Fitting a helical minibinder to a Meloidogyne C6 domain

A surface made mostly of loops poses an awkward chemical problem. Exposed backbone groups need hydrogen-bond partners if they are taken out of water, while the nonpolar side chains beside them favor a greasy cover. This site on a C6 domain-containing protein from Meloidogyne has both, and an 81-residue minibinder meets it with two helices.

The target sequence: MTAMIAQPIPACAACSLTQLMLTPGNGMTSSTPIPSGIVTDQSGCSHLMVTCMALNGASVFMHFNINEGGPVSNPGSTLVTATLDCVGGQWMFQQGGIDRIINEINCQNEF

The starting binder: SVEEQAQVARAYRQAIEELRQALRENPDSEKVRRAVREAYELLREIVEDFMENVEIEPEMQEEFEELLELLDELEEEIESN

Predicted complex (target, then binder):
């Protein structure tokens, strides 16, 4: 019996959550980033939402790759969400016409 | 995979504890209570969507059921005034 050859997974669907470091919050100045499940679009490409939530009614900011800025947010925002796209097997964030590879997310709270 | 689901469950559990801690450290703050309620509602939606759209591995089923129980307990803490 001729085995069917499995189609290769396209690079835009080859991302996993284990590629992201979701830096645990310390419960005071940082909170834990909250991932969604991976969602597949009509082209078969993967997307992931990650959310930062404020701990104490303060402002929260999302940072990428330890000290890179994340999505634009205003002081007083208690939630910040980013959508990451799987491109070439890596999670990418597009902002202002610039694409960045994201390997780590941390949520910082401002008193 | 089990590894991915364990990572997700750890993040959800830590977020629940962080919200619970915020309430306990700020028992008289309506601003904090409102913020925690908003975060709780979103977090619960995220957890429930994950469990609805992802086939939970047998090894992780008890962990995700426990997360729902923790969310119920958090809701009770938010509403207890």
């Amino acid at each position: 019996m001729t085995a069917m050859i499995a189609q290769p997974i396209p690079a835009c669907a080859a991302c996993s959550l284990t590629q992201l470091m979701l830096t645990p919050g310390n419960g005071m100045t940082s909170s834990t980033p909250i991932p969604s499940g991976i969602v597949t679009d009509q082209s078969g490409c993967s997307h992931l939402m990650v959310t930062c939530m404020a701990l104490n009614g303060a402002s929260v900011f999302m940072h990428f790759n330890i000290n890179e800025g994340g999505p634009v947010s205003n002081p007083g925002s208690t939630l910040v969400t980013a959508t990451l796209d799987c491109v070439g097997g890596q999670w990418m964030f597009q902002q202002g016409g610039i694409d960045r590879i994201i390997n780590e997310i941390n949520c910082q709270n401002e008193f | 995979s089990v590894e991915e689901q364990a990572q997700v469950a750890r993040a959800y559990r830590q977020a629940i504890e962080e919200l619970r801690q915020a309430l306990r450290e700020n028992p008289d703050s309506e601003k904090v209570r409102r913020a925690v309620r908003e975060a709780y509602e979103l977090l619960r939606e995220i957890v429930e969507d994950f469990m609805e759209n992802v086939e939970i591995e047998p090894e992780m089923q008890e962990e995700f059921e426990e997360l729902l129980e923790l969310l119920d307990e958090l809701e009770e803490e938010i509403e207890s005034n």

Every structure and binding outcome here is computed, and none is measured. Each step makes one or two substitutions in the parent, the best design so far, and only an improvement replaces it.

If you make I46M in the binder's second helix, predicted binding goes down. Methionine lies against the target's I34 just as isoleucine does, though the binder's L43 loses touch with the target's M53. The stiffer, branched isoleucine may fit better, but the contacts don't settle the cause. I46 stays.

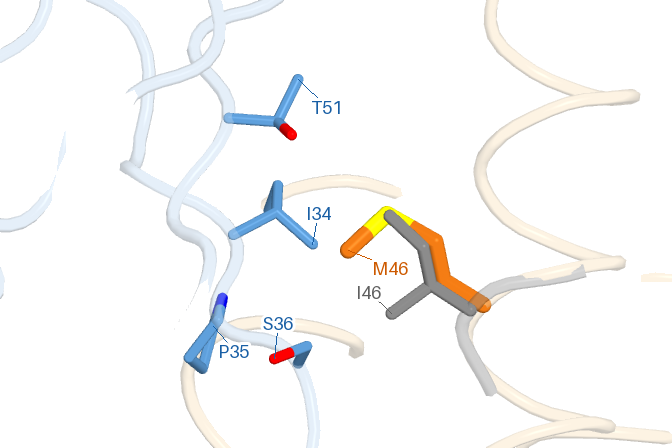
I46M near target I34, P35, S36 and T51, with the old side chain gray, the new one orange and target residues blue. Here and below, any dashes link polar atoms that lie close in one sampled model; the text follows the consensus of the predictions, so the two can differ.

Engagement of the target by the Y12I variant is predicted to wane. Y12, in the first helix, rests on target I34 and P35 and hydrogen-bonds to the P35 backbone. Isoleucine cannot make that side-chain bond and finds no lasting contact. Binder A15, E18 and L19 pick up target M53, apparently too little to compensate, so the parent stands.

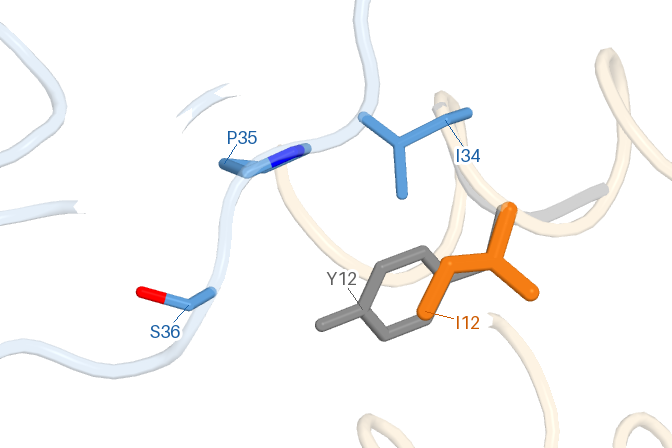
Y12I beside target I34, P35 and S36.

Together, A39K and L43E seem to diminish predicted affinity sharply. In the parent, both second-helix residues touch target M53, and L43 also meets target I34. The variant cannot be placed reliably on the target and is dropped. Charges probably suit this nonpolar patch poorly, though the step cannot divide the blame.

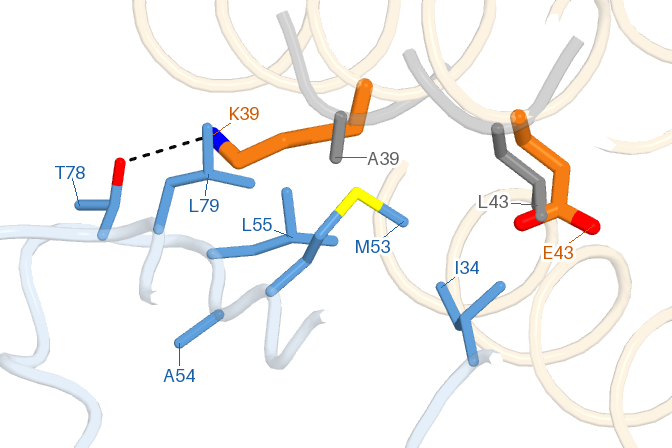
A39K and L43E near target I34, M53, L55 and L79.

In the L43K variant, the modelled interaction is greatly weakened. Again no dependable binding arrangement emerges, so one charged replacement at this position is enough. The likely cost is stripping water from a charge beside target I34 and M53. Leucine is kept.

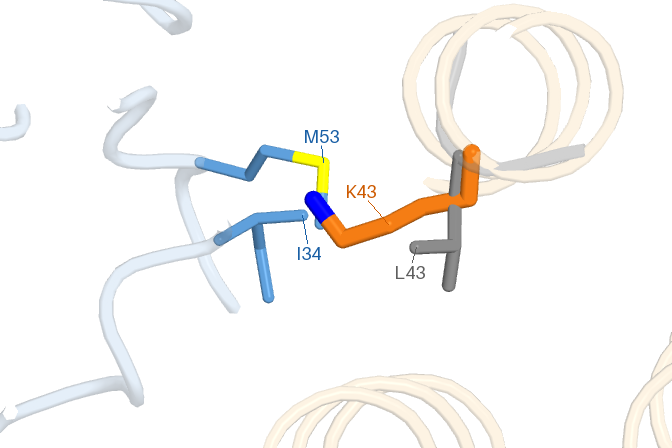
L43K, laid onto the parent's pose, near target I34 and M53.

With E4Q, the binder is expected to hold the target less firmly. Near the start of the first helix, both side chains touch target S16 and L17 and hydrogen-bond to the L17 backbone. Those unchanged contacts don't explain the loss, which may come from removing the negative charge. E4 remains.

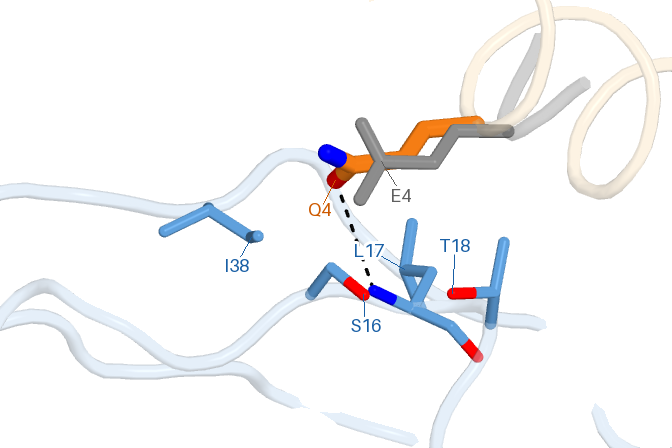
E4Q beside target S16, L17, T18 and I38.

Make Q7M in the first helix, and predicted binding goes up. Glutamine touches target L17 and hydrogen-bonds to the backbone of L17 and L20. Methionine gives up those bonds and nestles against target L17, L20 and L22, suggesting that covering these leucines is worth more. This variant becomes the parent.

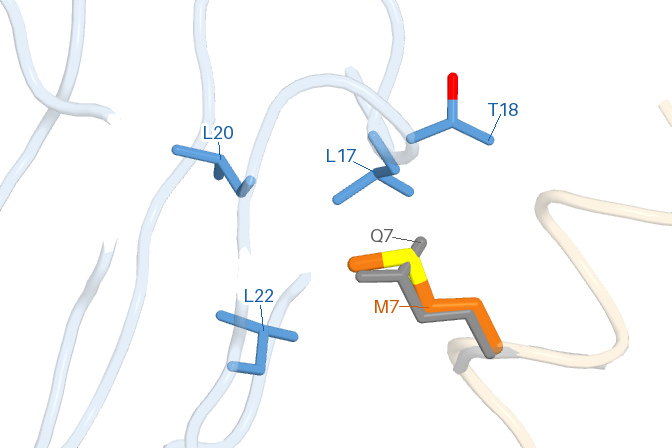
Q7M among target L17, T18, L20 and L22.

Modelled engagement by the L19I variant persists about unchanged. This first-helix leucine only grazes target L55, whereas isoleucine sits against it, as does binder A35. Meanwhile binder V8 and L43 lose their contacts. Gains and losses may cancel, and the substitution is not kept.

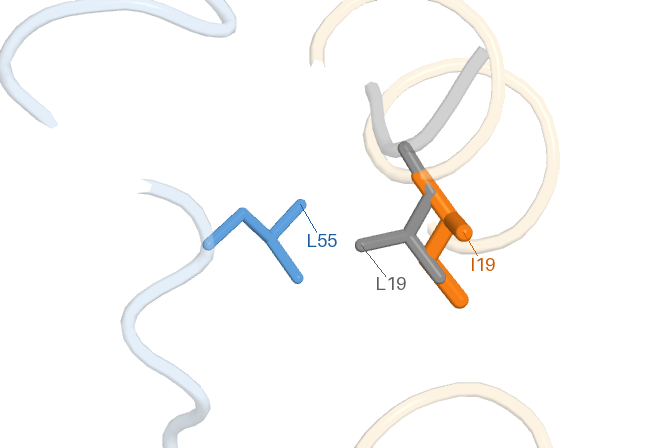
L19I beside target L55.

E4Y seems to diminish computed affinity greatly. Tyrosine still touches target L17, but its hydrogen bond goes to the backbone of target I38 instead. Binder M7 shifts off target L20 and L22, and binder V8 leaves target P35. Besides removing a charge, the bulky ring may unsettle its neighbors. The parent stands.

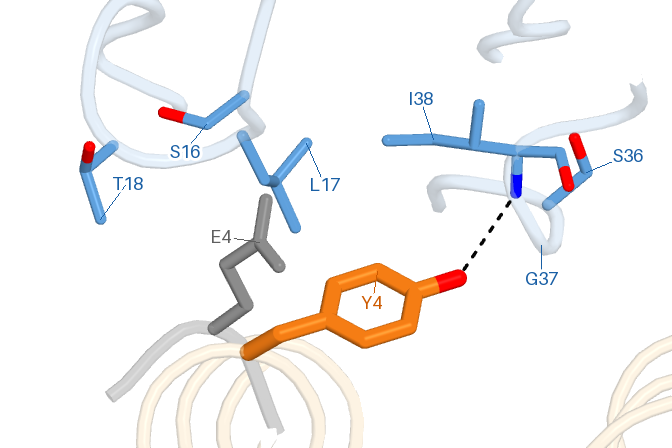
E4Y near target S16, L17 and I38.

In the variant carrying M7Q and Q21R, the predicted interaction is weakened. Position 7 trades its wider leucine packing for backbone hydrogen bonds again. Farther along the helix, Q21 only brushes target G27 and M28, while arginine bonds to the backbone of target N26. The earlier Q7M result points to the lost methionine, but arginine's own effect is unknown. Neither is kept.

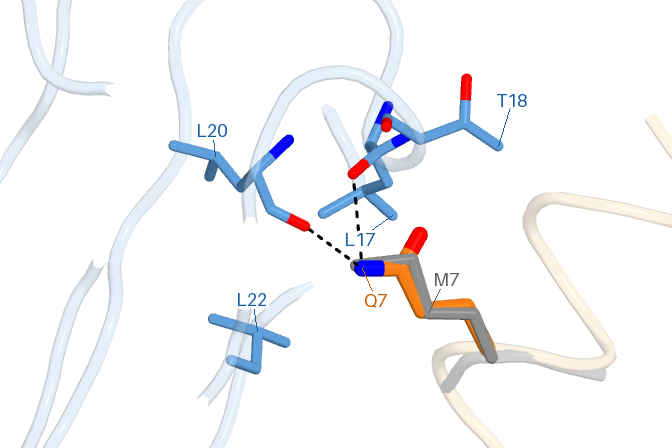
M7Q among target L17, T18, L20 and L22.

With A35G, the binder is predicted to hold the target about as firmly. This second-helix alanine only skims target N56 and G57, and glycine still skims G57, so the methyl group seems to add little. Binder Q14 loses a bond to the target's G25 backbone without evident cost. The parent keeps A35.

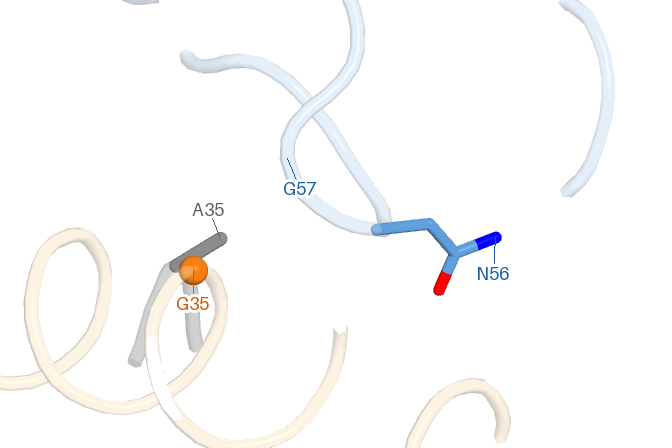
A35G beside target N56 and G57.

If you make E4K, predicted binding goes down steeply. Glutamate bonds to the target's L17 backbone, but the lysine variant has no trustworthy placement and is discarded. With glutamine and tyrosine also falling short, a negative charge looks preferred here, although glutamate contacts no positively charged side chain.

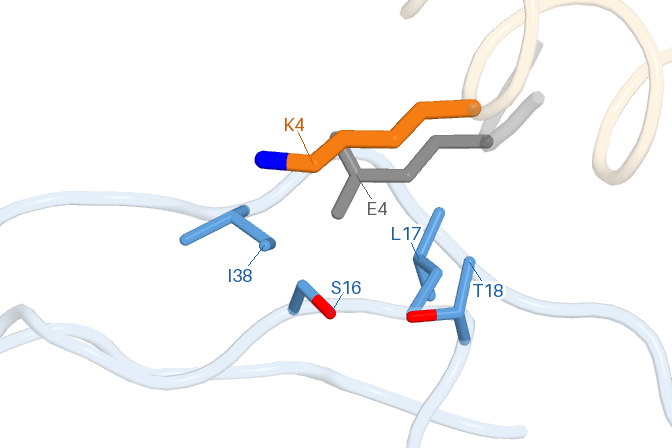
E4K near target S16, L17, T18 and I38.

Engagement by the V8Y variant is predicted to intensify. Valine, in the first helix, reaches only target P35. Tyrosine spreads over target L17, P35, S36 and G37 and hydrogen-bonds to the S36 backbone. A broad ring with a polar tip plausibly suits this loop, even though binder M7 slips from target L20 and L22 to T18. Y8 joins the parent.

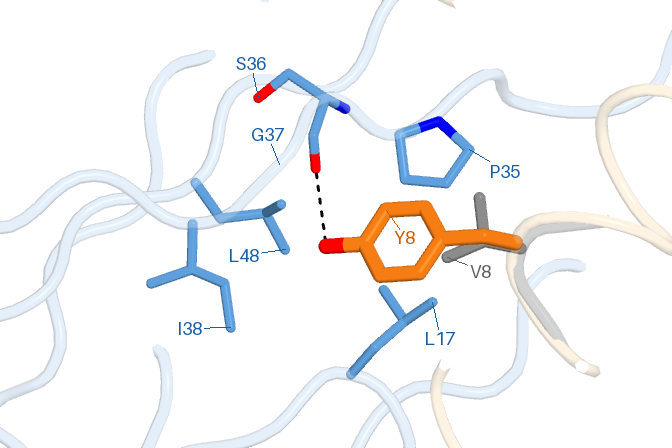
V8Y beside target L17, P35, S36 and G37.

E3A and Y12W together seem to enhance predicted affinity. Alanine largely gives up glutamate's contact with target T18. Tryptophan loses tyrosine's packing against target I34 but keeps the bond to the P35 backbone, presumably through its ring NH. Elsewhere, binder M7 regains target L22, and binder E18 and L19 reach target M53. Neither substitution can be credited alone, and both are carried forward.

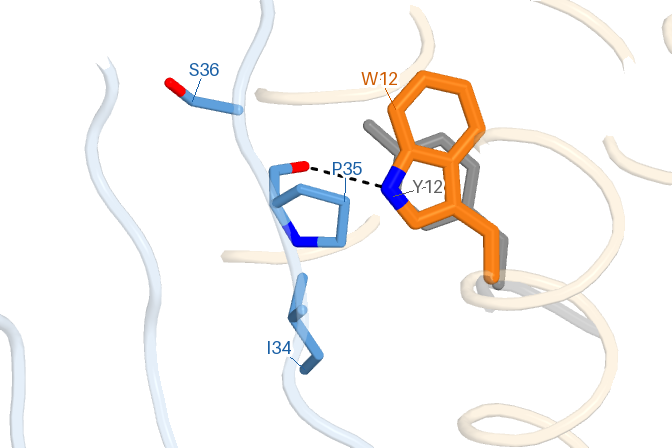
Y12W beside target I34, P35 and S36.

In the E18Y variant, the computed interaction is much weakened. This first-helix glutamate hydrogen-bonds to both the backbone and the side chain of target T32. Tyrosine still touches target S31, M53 and L55 and bonds to the G25 backbone, but abandons T32. Losing that well-matched polar anchor is the likely cause, and E18 stays.

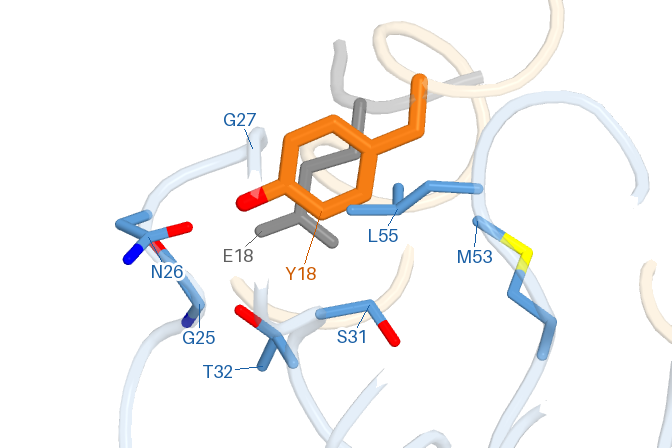
E18Y among target G25, S31, T32, M53 and L55.

With M7Y and A22T, the binder is expected to hold the target about as firmly. Tyrosine retains methionine's packing on target L17, T18 and L22 and adds backbone bonds to L20 and L22. Late in the first helix, threonine meets target L55 and bonds to N56, both of which alanine scarcely reaches. Binder F50, however, leaves target G37. The new bonds may only repay those lost to water, and the parent is unchanged.

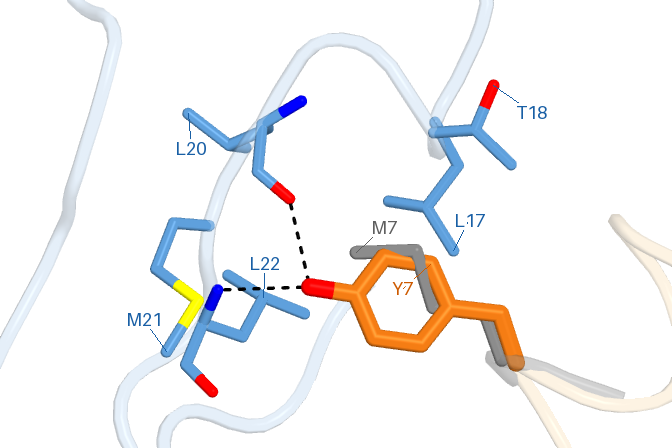
M7Y among target L17, T18, L20 and L22.

Make E38D in the second helix, and predicted binding essentially stays put. The shorter acid keeps the hydrogen bond to target T78 and also rests against it, while binder L42 gains target L79. Either acid appears able to do the job, and E38 is retained.

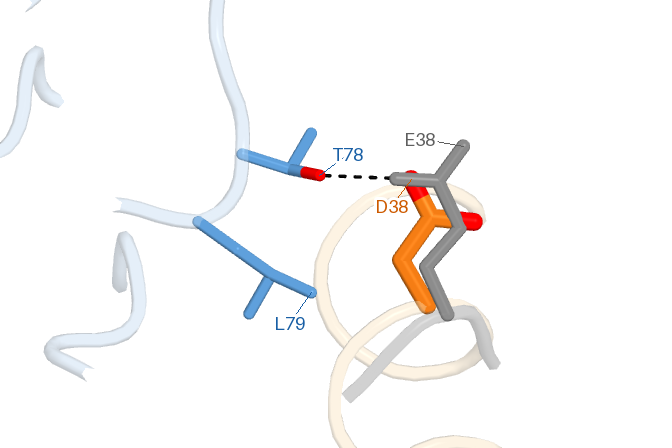
E38D beside target T78 and L79.

The best design overall carries E3A, Q7M, V8Y and Y12W. Its interface is modelled with confidence, and it is predicted to bind far better than the starting binder.

Its sequence: SVAEQAMYARAWRQAIEELRQALRENPDSEKVRRAVREAYELLREIVEDFMENVEIEPEMQEEFEELLELLDELEEEIESN

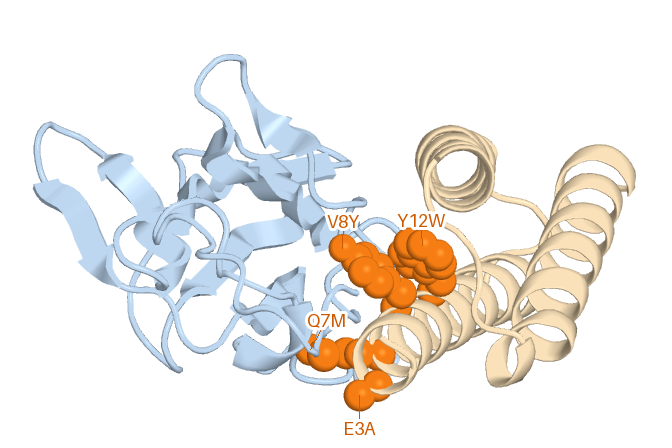
The whole final complex, with the target pale blue, the binder pale orange and the side chains changed by E3A, Q7M, V8Y and Y12W as orange spheres.

The predictions favor a binder whose first helix is anchored by glutamates, with E4 at the target's L17 backbone and E18 at its T32. Between them, position 7 does well with a side chain that covers the target's leucines, such as methionine or possibly tyrosine. Positions 8 and 12 favor aromatic rings that can hydrogen-bond to the backbone of target S36 and P35: tyrosine at 8, and tyrosine or tryptophan at 12, the latter tested only alongside E3A.

On the second helix, the predictions favor keeping I46 and leaving A39 and L43 nonpolar, though A39 is never changed alone and L43 has no steady target contact in the final model. Binder positions 19, 35 and 38 tolerate the conservative changes tried. The things to avoid are a charge at 43, replacing either anchoring glutamate, a short aliphatic side chain at 12, and assuming that extra hydrogen bonds will raise predicted affinity.